Biochemist: Which surface does this minibinder cover on its target, 2-C-methyl-D-erythritol 2,4-cyclodiphosphate synthase from Nostoc sp.?

The target sequence is: MTMSIRIGNGYDIHRLVSDRALILGGVHIPHELGLLGHSDADVLTHAIMDAMLGALSLGDIGHYFPPTDPQWAGADSLVLLSQVNELIRTQGWRIGNIDSVVVAERPKLKPHIKTMRDKLADILQLEPNQIGVKATTNEKLGPVGREEGICAYAVVLLVSSDEIS

The starting binder is: GYTRRERRIREAAMASADVYAKYRIKPGFVARFFAILLRHSADTERQRRLARRAIAEARARIRRQLQ

A model of the two together, with the target as the first chain:
Amino acid sequence: MTMSIRIGNGYDIHRLVSDRALILGGVHIPHELGLLGHSDADVLTHAIMDAMLGALSLGDIGHYFPPTDPQWAGADSLVLLSQVNELIRTQGWRIGNIDSVVVAERPKLKPHIKTMRDKLADILQLEPNQIGVKATTNEKLGPVGREEGICAYAVVLLVSSDEIS
Amino acid sequence: GYTRRERRIREAAMASADVYAKYRIKPGFVARFFAILLRHSADTERQRRLARRAIAEARARIRRQLQ
Repeated sequence: MTMSIRIGNGYDIHRLVSDRALILGGVHIPHELGLLGHSDADVLTHAIMDAMLGALSLGDIGHYFPPTDPQWAGADSLVLLSQVNELIRTQGWRIGNIDSVVVAERPKLKPHIKTMRDKLADILQLEPNQIGVKATTNEKLGPVGREEGICAYAVVLLVSSDEIS
Repeated sequence: GYTRRERRIREAAMASADVYAKYRIKPGFVARFFAILLRHSADTERQRRLARRAIAEARARIRRQLQ
């Protein structure tokens, strides 16, 4: 019997605009600007979904939840994340752990990290210690540093469910 | 009884139903996601039949939780 693992990574970026709520990791964060997108534009949750799909070479979230499809308009990204998790499970895989980073100049994200981890863990049916979430600035460099957008990176480890019975 | 793959399909459908009921997700989302689940999870006619049955059970579960 061999243990099978797979890794995936995801990256997403959304523009900051007025008159949108800022949602990260399922948490509404008070801020004067929010992220532009077809769904709730939760860039962290989207990066995690892309990492999960990428680990199995299943494409990205745009393949499954196209921004042009009105059925996804305004969708709660945590719900989409739960569906990607169920898709992974039907393929015989489960999450070992996730690590991630959100890159934003403002607002300060540190007060919200624990809540993000708890919400992500809950919807993914994981323990919080299986999900790392970190925040940093881009040191005022580039579009993120100019506060034109927020980006996120995620890495996921998947473990085969069939090999641990 | 169910094989491992058949069990995974049913478990995924039930877990999705609980999420959809809790968040009162639009019927269009529900139908679209179950189509995705079927496409990626069921390769044989037996698996497709079992998946459709599991999806029907999941939709019934959603209706009961919303009523």

Structural biologist: A mostly helical patch, where the target's Tyr64, Trp72, Val79 and Leu87 offer nonpolar surface, alongside polar Gln83 and acidic Asp69, Glu86 and Asp162. The binder's first two helices lie across it. Every structure and binding verdict here is computed, not measured.

Biochemist: What happens when the binder's second helix takes phenylalanine 33 to glutamine and histidine 40 to valine?

Structural biologist: The pair is predicted to be neutral, so the start stays. Originally, Phe33 rests against the target's Gln83, and His40 against its Tyr64 and Leu87. The mutant cannot be placed reliably, leaving its contacts unknown.

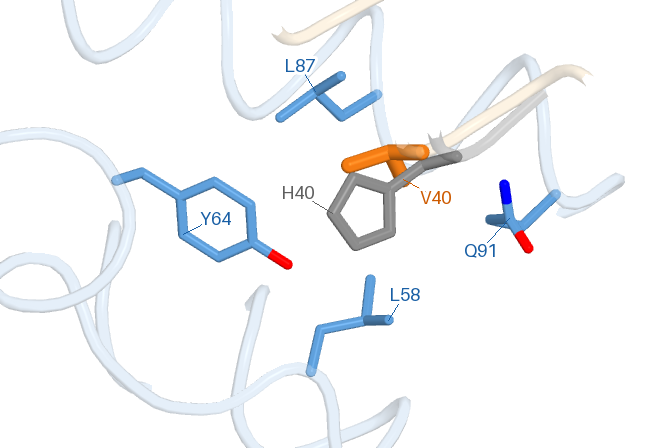
Histidine 40 to valine near the target's Tyr64, Leu87 and Gln91, with the old side chain gray, the new one orange and target residues blue. In every panel, a dashed line is a polar contact in that particular model; a bond that most other predictions lack is treated as absent in the text.

Biochemist: And arginine 4 to tyrosine, in the first helix?

Structural biologist: That is predicted to impair binding. Arg4 forms a salt bridge with the target's Asp162 and hydrogen bonds to its backbone. Tyrosine's placement is uncertain, but losing the positive charge is a plausible cause.

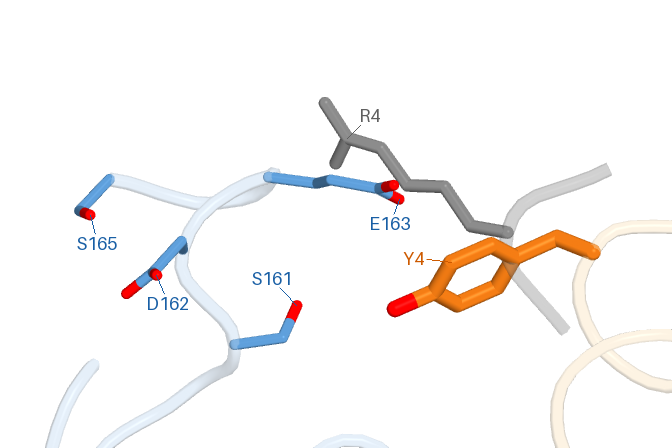
Arginine 4 to tyrosine, beside the target's Asp162 and Glu163.

Biochemist: What about arginine 32 to asparagine, in the second helix?

Structural biologist: It is expected to be a weaker binder. Arg32 pairs with the target's Asp69 and lies against its Trp72. No dependable pose emerges, though short, neutral asparagine probably cannot fill both roles.

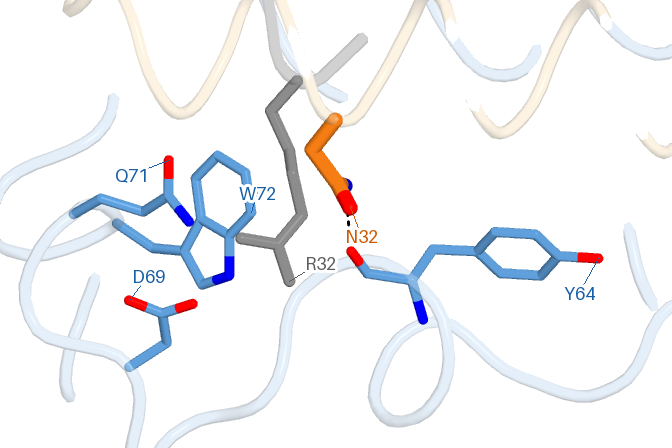
Arginine 32 to asparagine, near the target's Asp69 and Trp72.

Biochemist: Glutamate 11 to histidine, in the first helix?

Structural biologist: The prediction is essentially unchanged, and the edit is not kept. Either side chain only grazes the target's Glu86, suggesting a peripheral position.

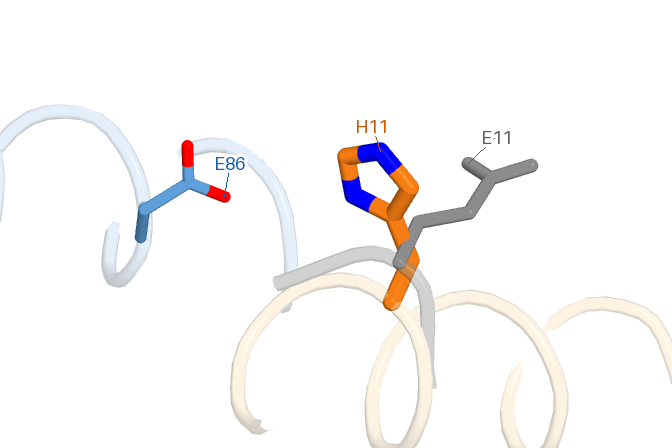
Glutamate 11 to histidine, with the target's Glu86.

Biochemist: How does histidine 40 to valine fare alone?

Structural biologist: It comes out far ahead in the prediction and becomes the best design so far. Like histidine, valine meets the target's Tyr64 and Leu87 and keeps a backbone hydrogen bond to its Gln91, so the contacts don't explain the gain. A compact hydrophobic group may simply fit better. This also suggests that glutamine at binder position 33 cancels the benefit in the earlier pair.

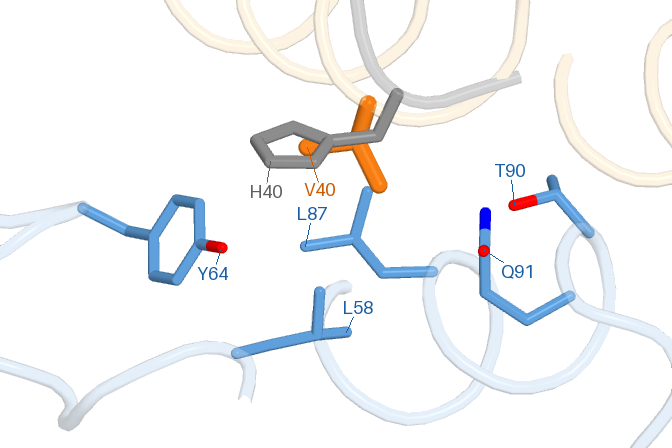
Histidine 40 to valine, among the target's Leu58, Tyr64, Leu87 and Gln91.

Biochemist: Building on that, alanine 15 to arginine with leucine 37 to phenylalanine?

Structural biologist: Together they are predicted to improve binding greatly, and both carry forward. On the first helix, Ala15 touches the target's Glu86; arginine adds a salt bridge to it, though it also lies against the target's like-charged Arg89. On the second, Phe37 settles against the target's Leu87 and Thr90, which leucine hardly reaches. Charge pairing and fuller packing may both help, but their shares cannot be separated.

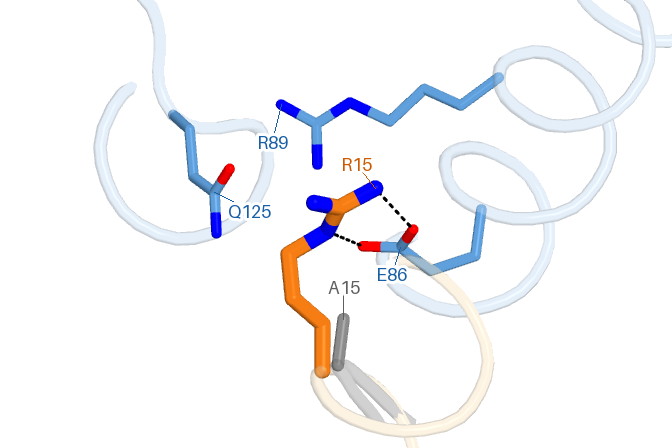
Alanine 15 to arginine, near the target's Glu86 and Arg89.

Biochemist: What of alanine 12 to leucine with phenylalanine 33 to serine?

Structural biologist: This mutant is predicted to be strongly deleterious. In the best design so far, Ala12 on the first helix sits against the target's Glu86, and Phe33 against its Phe65, Gln83 and Leu87. Without a trustworthy pose, I can only suspect crowding by leucine and lost packing with serine.

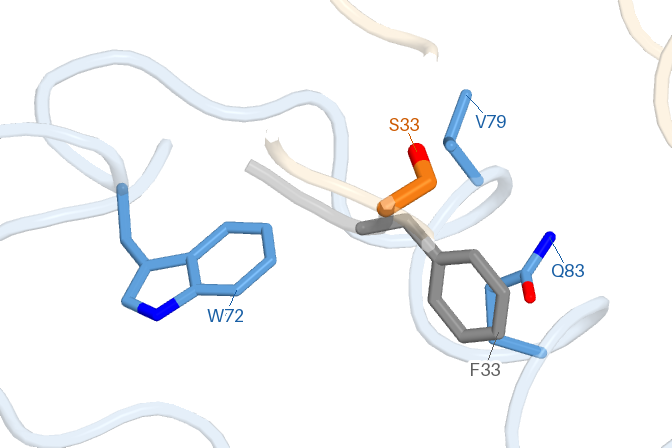
Phenylalanine 33 to serine near the target's Trp72, Val79 and Gln83, with the old binder overlaid on the new pose.

Biochemist: And arginine 4 to histidine?

Structural biologist: It falls far behind in the prediction. Arg4 now only brushes the target's Asp162 and Glu163, while histidine contacts its Glu163 and Ile164 and bonds to the latter's backbone. However, the binder's Arg8 loses its hydrogen bonds to the backbone of the target's Arg89 and Thr90, which may outweigh those gains.

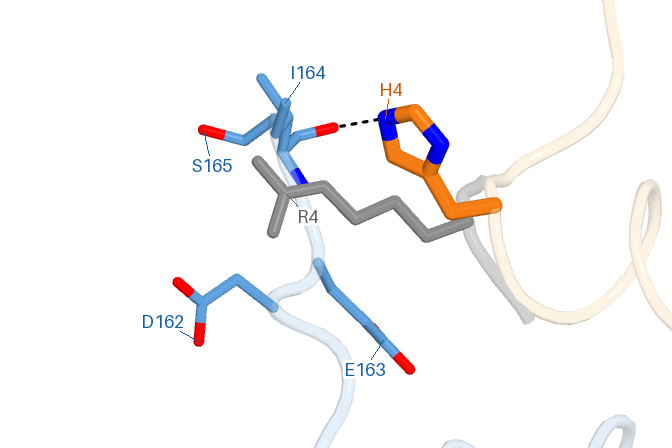
Arginine 4 to histidine, beside the target's Asp162, Glu163 and Ile164.

Biochemist: Phenylalanine 33 to histidine?

Structural biologist: A much weaker binder is expected. Histidine still meets the target's Phe65 and Gln83, but trades its Leu87 for Trp72 and Leu80. These largely nonpolar surroundings probably suit a polar ring poorly.

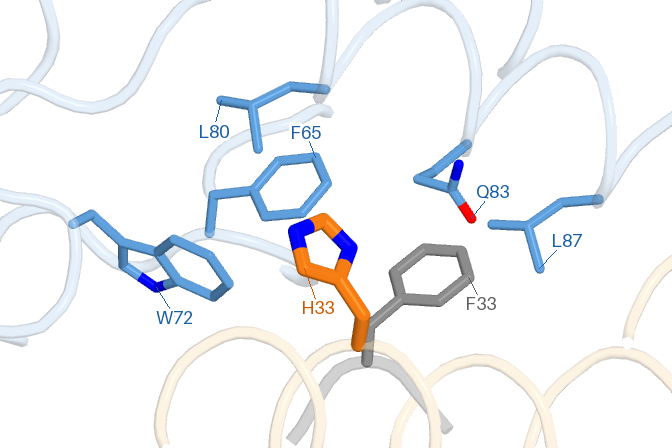
Phenylalanine 33 to histidine, among the target's Phe65, Trp72, Leu80, Gln83 and Leu87.

Biochemist: What does valine 30 to isoleucine do, in the second helix?

Structural biologist: It is predicted to impair binding severely. Neither residue touches the target consistently, so direct contacts offer no explanation. Elsewhere, the binder's Tyr20 loses its hydrogen bond to the target's Gln83, and the binder's Tyr23 and Phe29 lose contact with the target's Val79 and Trp72, respectively. The extra bulk might shift the binder's helices.

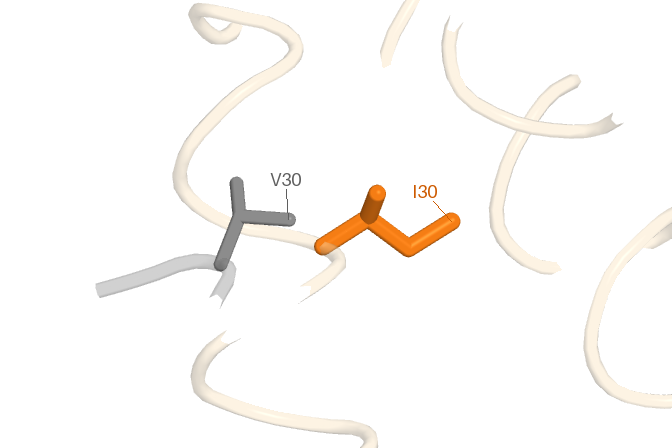
Valine 30 to isoleucine, with no target residue close enough to draw.

Biochemist: Arginine 15 to lysine with serine 41 to tyrosine?

Structural biologist: The prediction puts that pair far behind. Arg15 bridges to the target's Glu86, and Ser41 on the second helix rests on its Thr90. The new arrangement is unresolved. Lysine keeps the charge with less reach, and tyrosine may be too bulky, but either could be responsible.

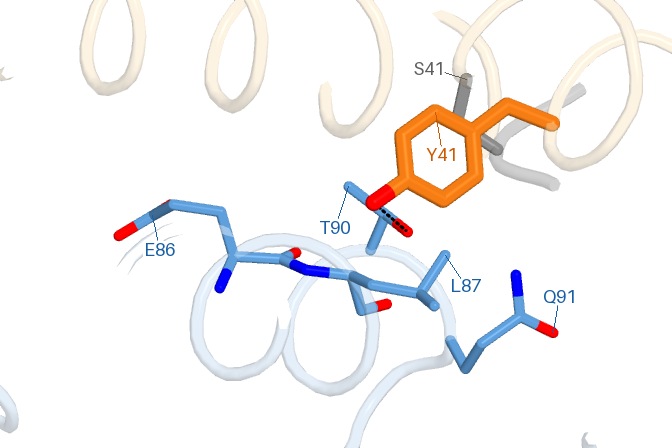
Serine 41 to tyrosine, near the target's Leu87, Thr90 and Gln91.

Biochemist: How about valine 19 to serine with phenylalanine 29 to leucine?

Structural biologist: They are predicted to be deleterious. Val19 on the first helix skims the target's Val79, Ser82 and Gln83; serine skims only Ser82. On the second helix, Phe29 contacts the target's Trp72 and Leu80, whereas leucine contacts its Gln71 and Trp72. Reduced hydrophobic coverage from either edit could account for this.

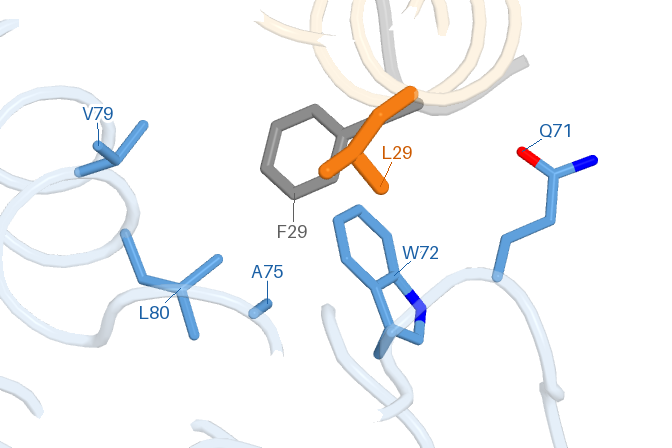
Phenylalanine 29 to leucine, near the target's Gln71, Trp72 and Leu80.

Biochemist: And valine 40 to isoleucine?

Structural biologist: This mutant is expected to bind more weakly. Isoleucine keeps valine's contacts with the target's Tyr64, Leu87 and Gln91. Since histidine also trails valine, I infer that space here is limited.

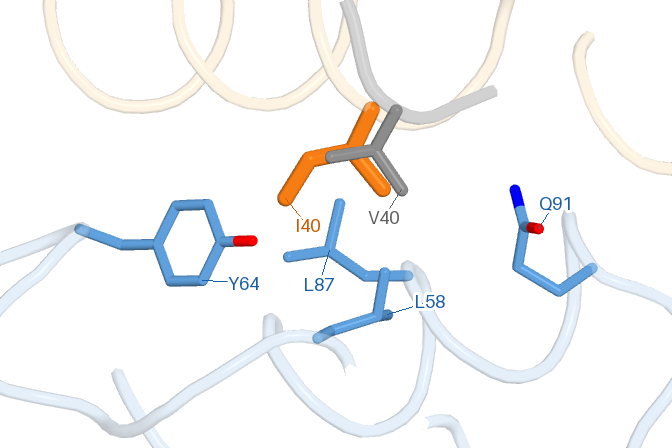
Valine 40 to isoleucine, among the target's Tyr64, Leu87 and Gln91.

Biochemist: Alanine 12 to tyrosine with arginine 15 to glutamate?

Structural biologist: Predicted binding is greatly impaired. Both original residues touch the target's Glu86. No reliable model of the mutant complex is available, but glutamate could repel that acid, and tyrosine could crowd it.

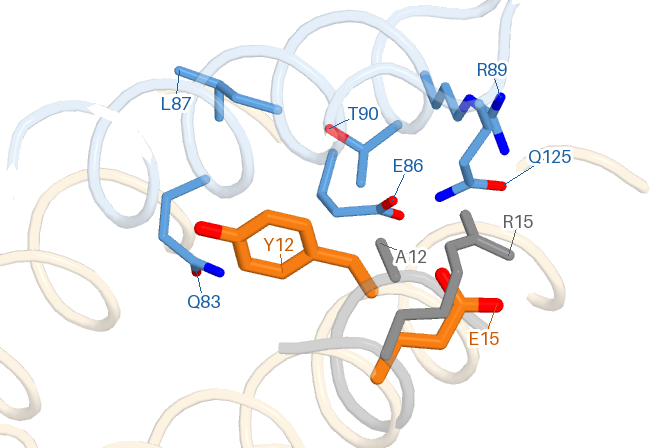
Alanine 12 to tyrosine and arginine 15 to glutamate, near the target's Glu86, Arg89 and Thr90.

Biochemist: What about phenylalanine 33 to serine by itself?

Structural biologist: It comes out behind in the prediction. Serine hydrogen bonds to the target's Gln83, which apparently cannot replace the ring's packing against its Phe65, Gln83 and Leu87. The drop is larger when alanine 12 to leucine accompanies it, suggesting that edit has its own cost.

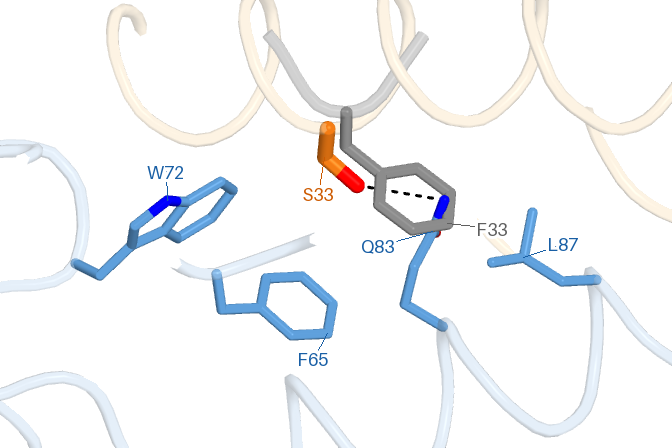
Phenylalanine 33 to serine, with the target's Phe65, Gln83 and Leu87.

Biochemist: And phenylalanine 29 to arginine with aspartate 43 to lysine?

Structural biologist: The pair is predicted to be beneficial, and both are kept. Arg29 gives up phenylalanine's contact with the target's Leu80, but lies against its Trp72 and Ala75 and hydrogen bonds to the backbone of its Gln71 and Ala73. Arginine's long chain and polar tip can serve both purposes. In a binder loop, Lys43 just reaches the target's Gln91, where aspartate has no lasting contact. Neither edit appears alone, so the credit stays with the pair.

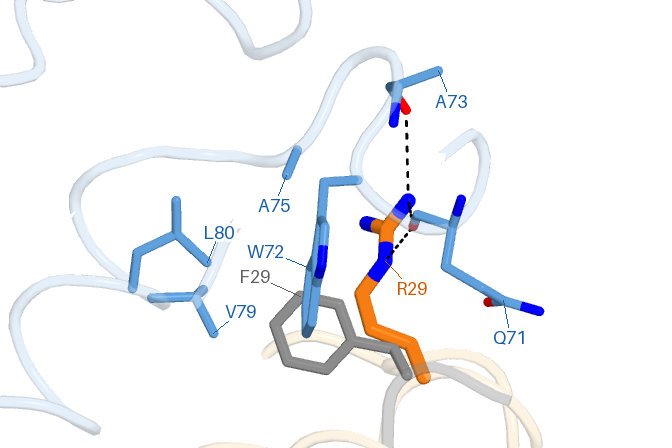
Phenylalanine 29 to arginine, beside the target's Gln71, Trp72, Ala73 and Ala75.

Biochemist: Which design ranks highest overall?

Structural biologist: That mutant, which is far ahead of the start in the prediction and has a confidently modelled interface. It combines alanine 15 to arginine, phenylalanine 29 to arginine, leucine 37 to phenylalanine, histidine 40 to valine and aspartate 43 to lysine.

Its sequence is: GYTRRERRIREAAMRSADVYAKYRIKPGRVARFFAIFLRVSAKTERQRRLARRAIAEARARIRRQLQ

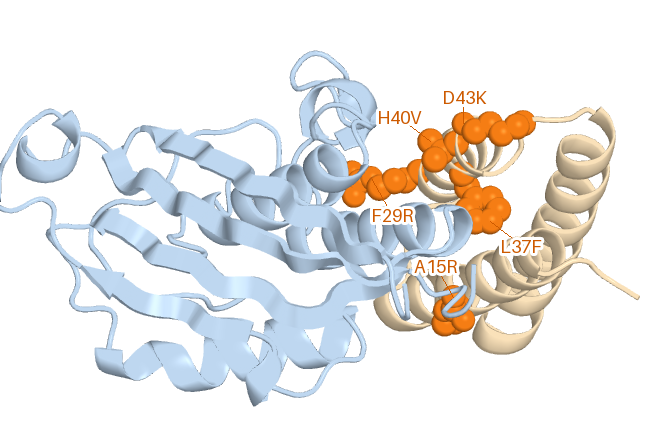
The final complex, with the target pale blue, the binder pale orange and side chains that differ from the start as orange spheres.

Biochemist: So what does this target want from a binder?

Structural biologist: The predictions favor a hydrophobic center on the binder's second helix: Phe33 against the target's Phe65 and Gln83, and compact Val40, alongside Ile36, against its Tyr64 and Leu87. Around this they favor binder arginines, with Arg8, Arg15 and Arg32 pairing with the target's Asp162, Glu86 and Asp69, respectively, and Arg4 retained. The binder's Tyr20, Tyr23 and Ile25 cover the target's Val79. Its Arg15 with Phe37, and Arg29 with Lys43, are supported as pairs.

On the binder, the predictions argue against polar residues at 33, larger ones at 40 and replacing the arginines at 4 or 32, and more tentatively against bulk at 12 or 41 and an acid at 15. They also favor keeping its Val30, even though that residue makes no steady contact with the target.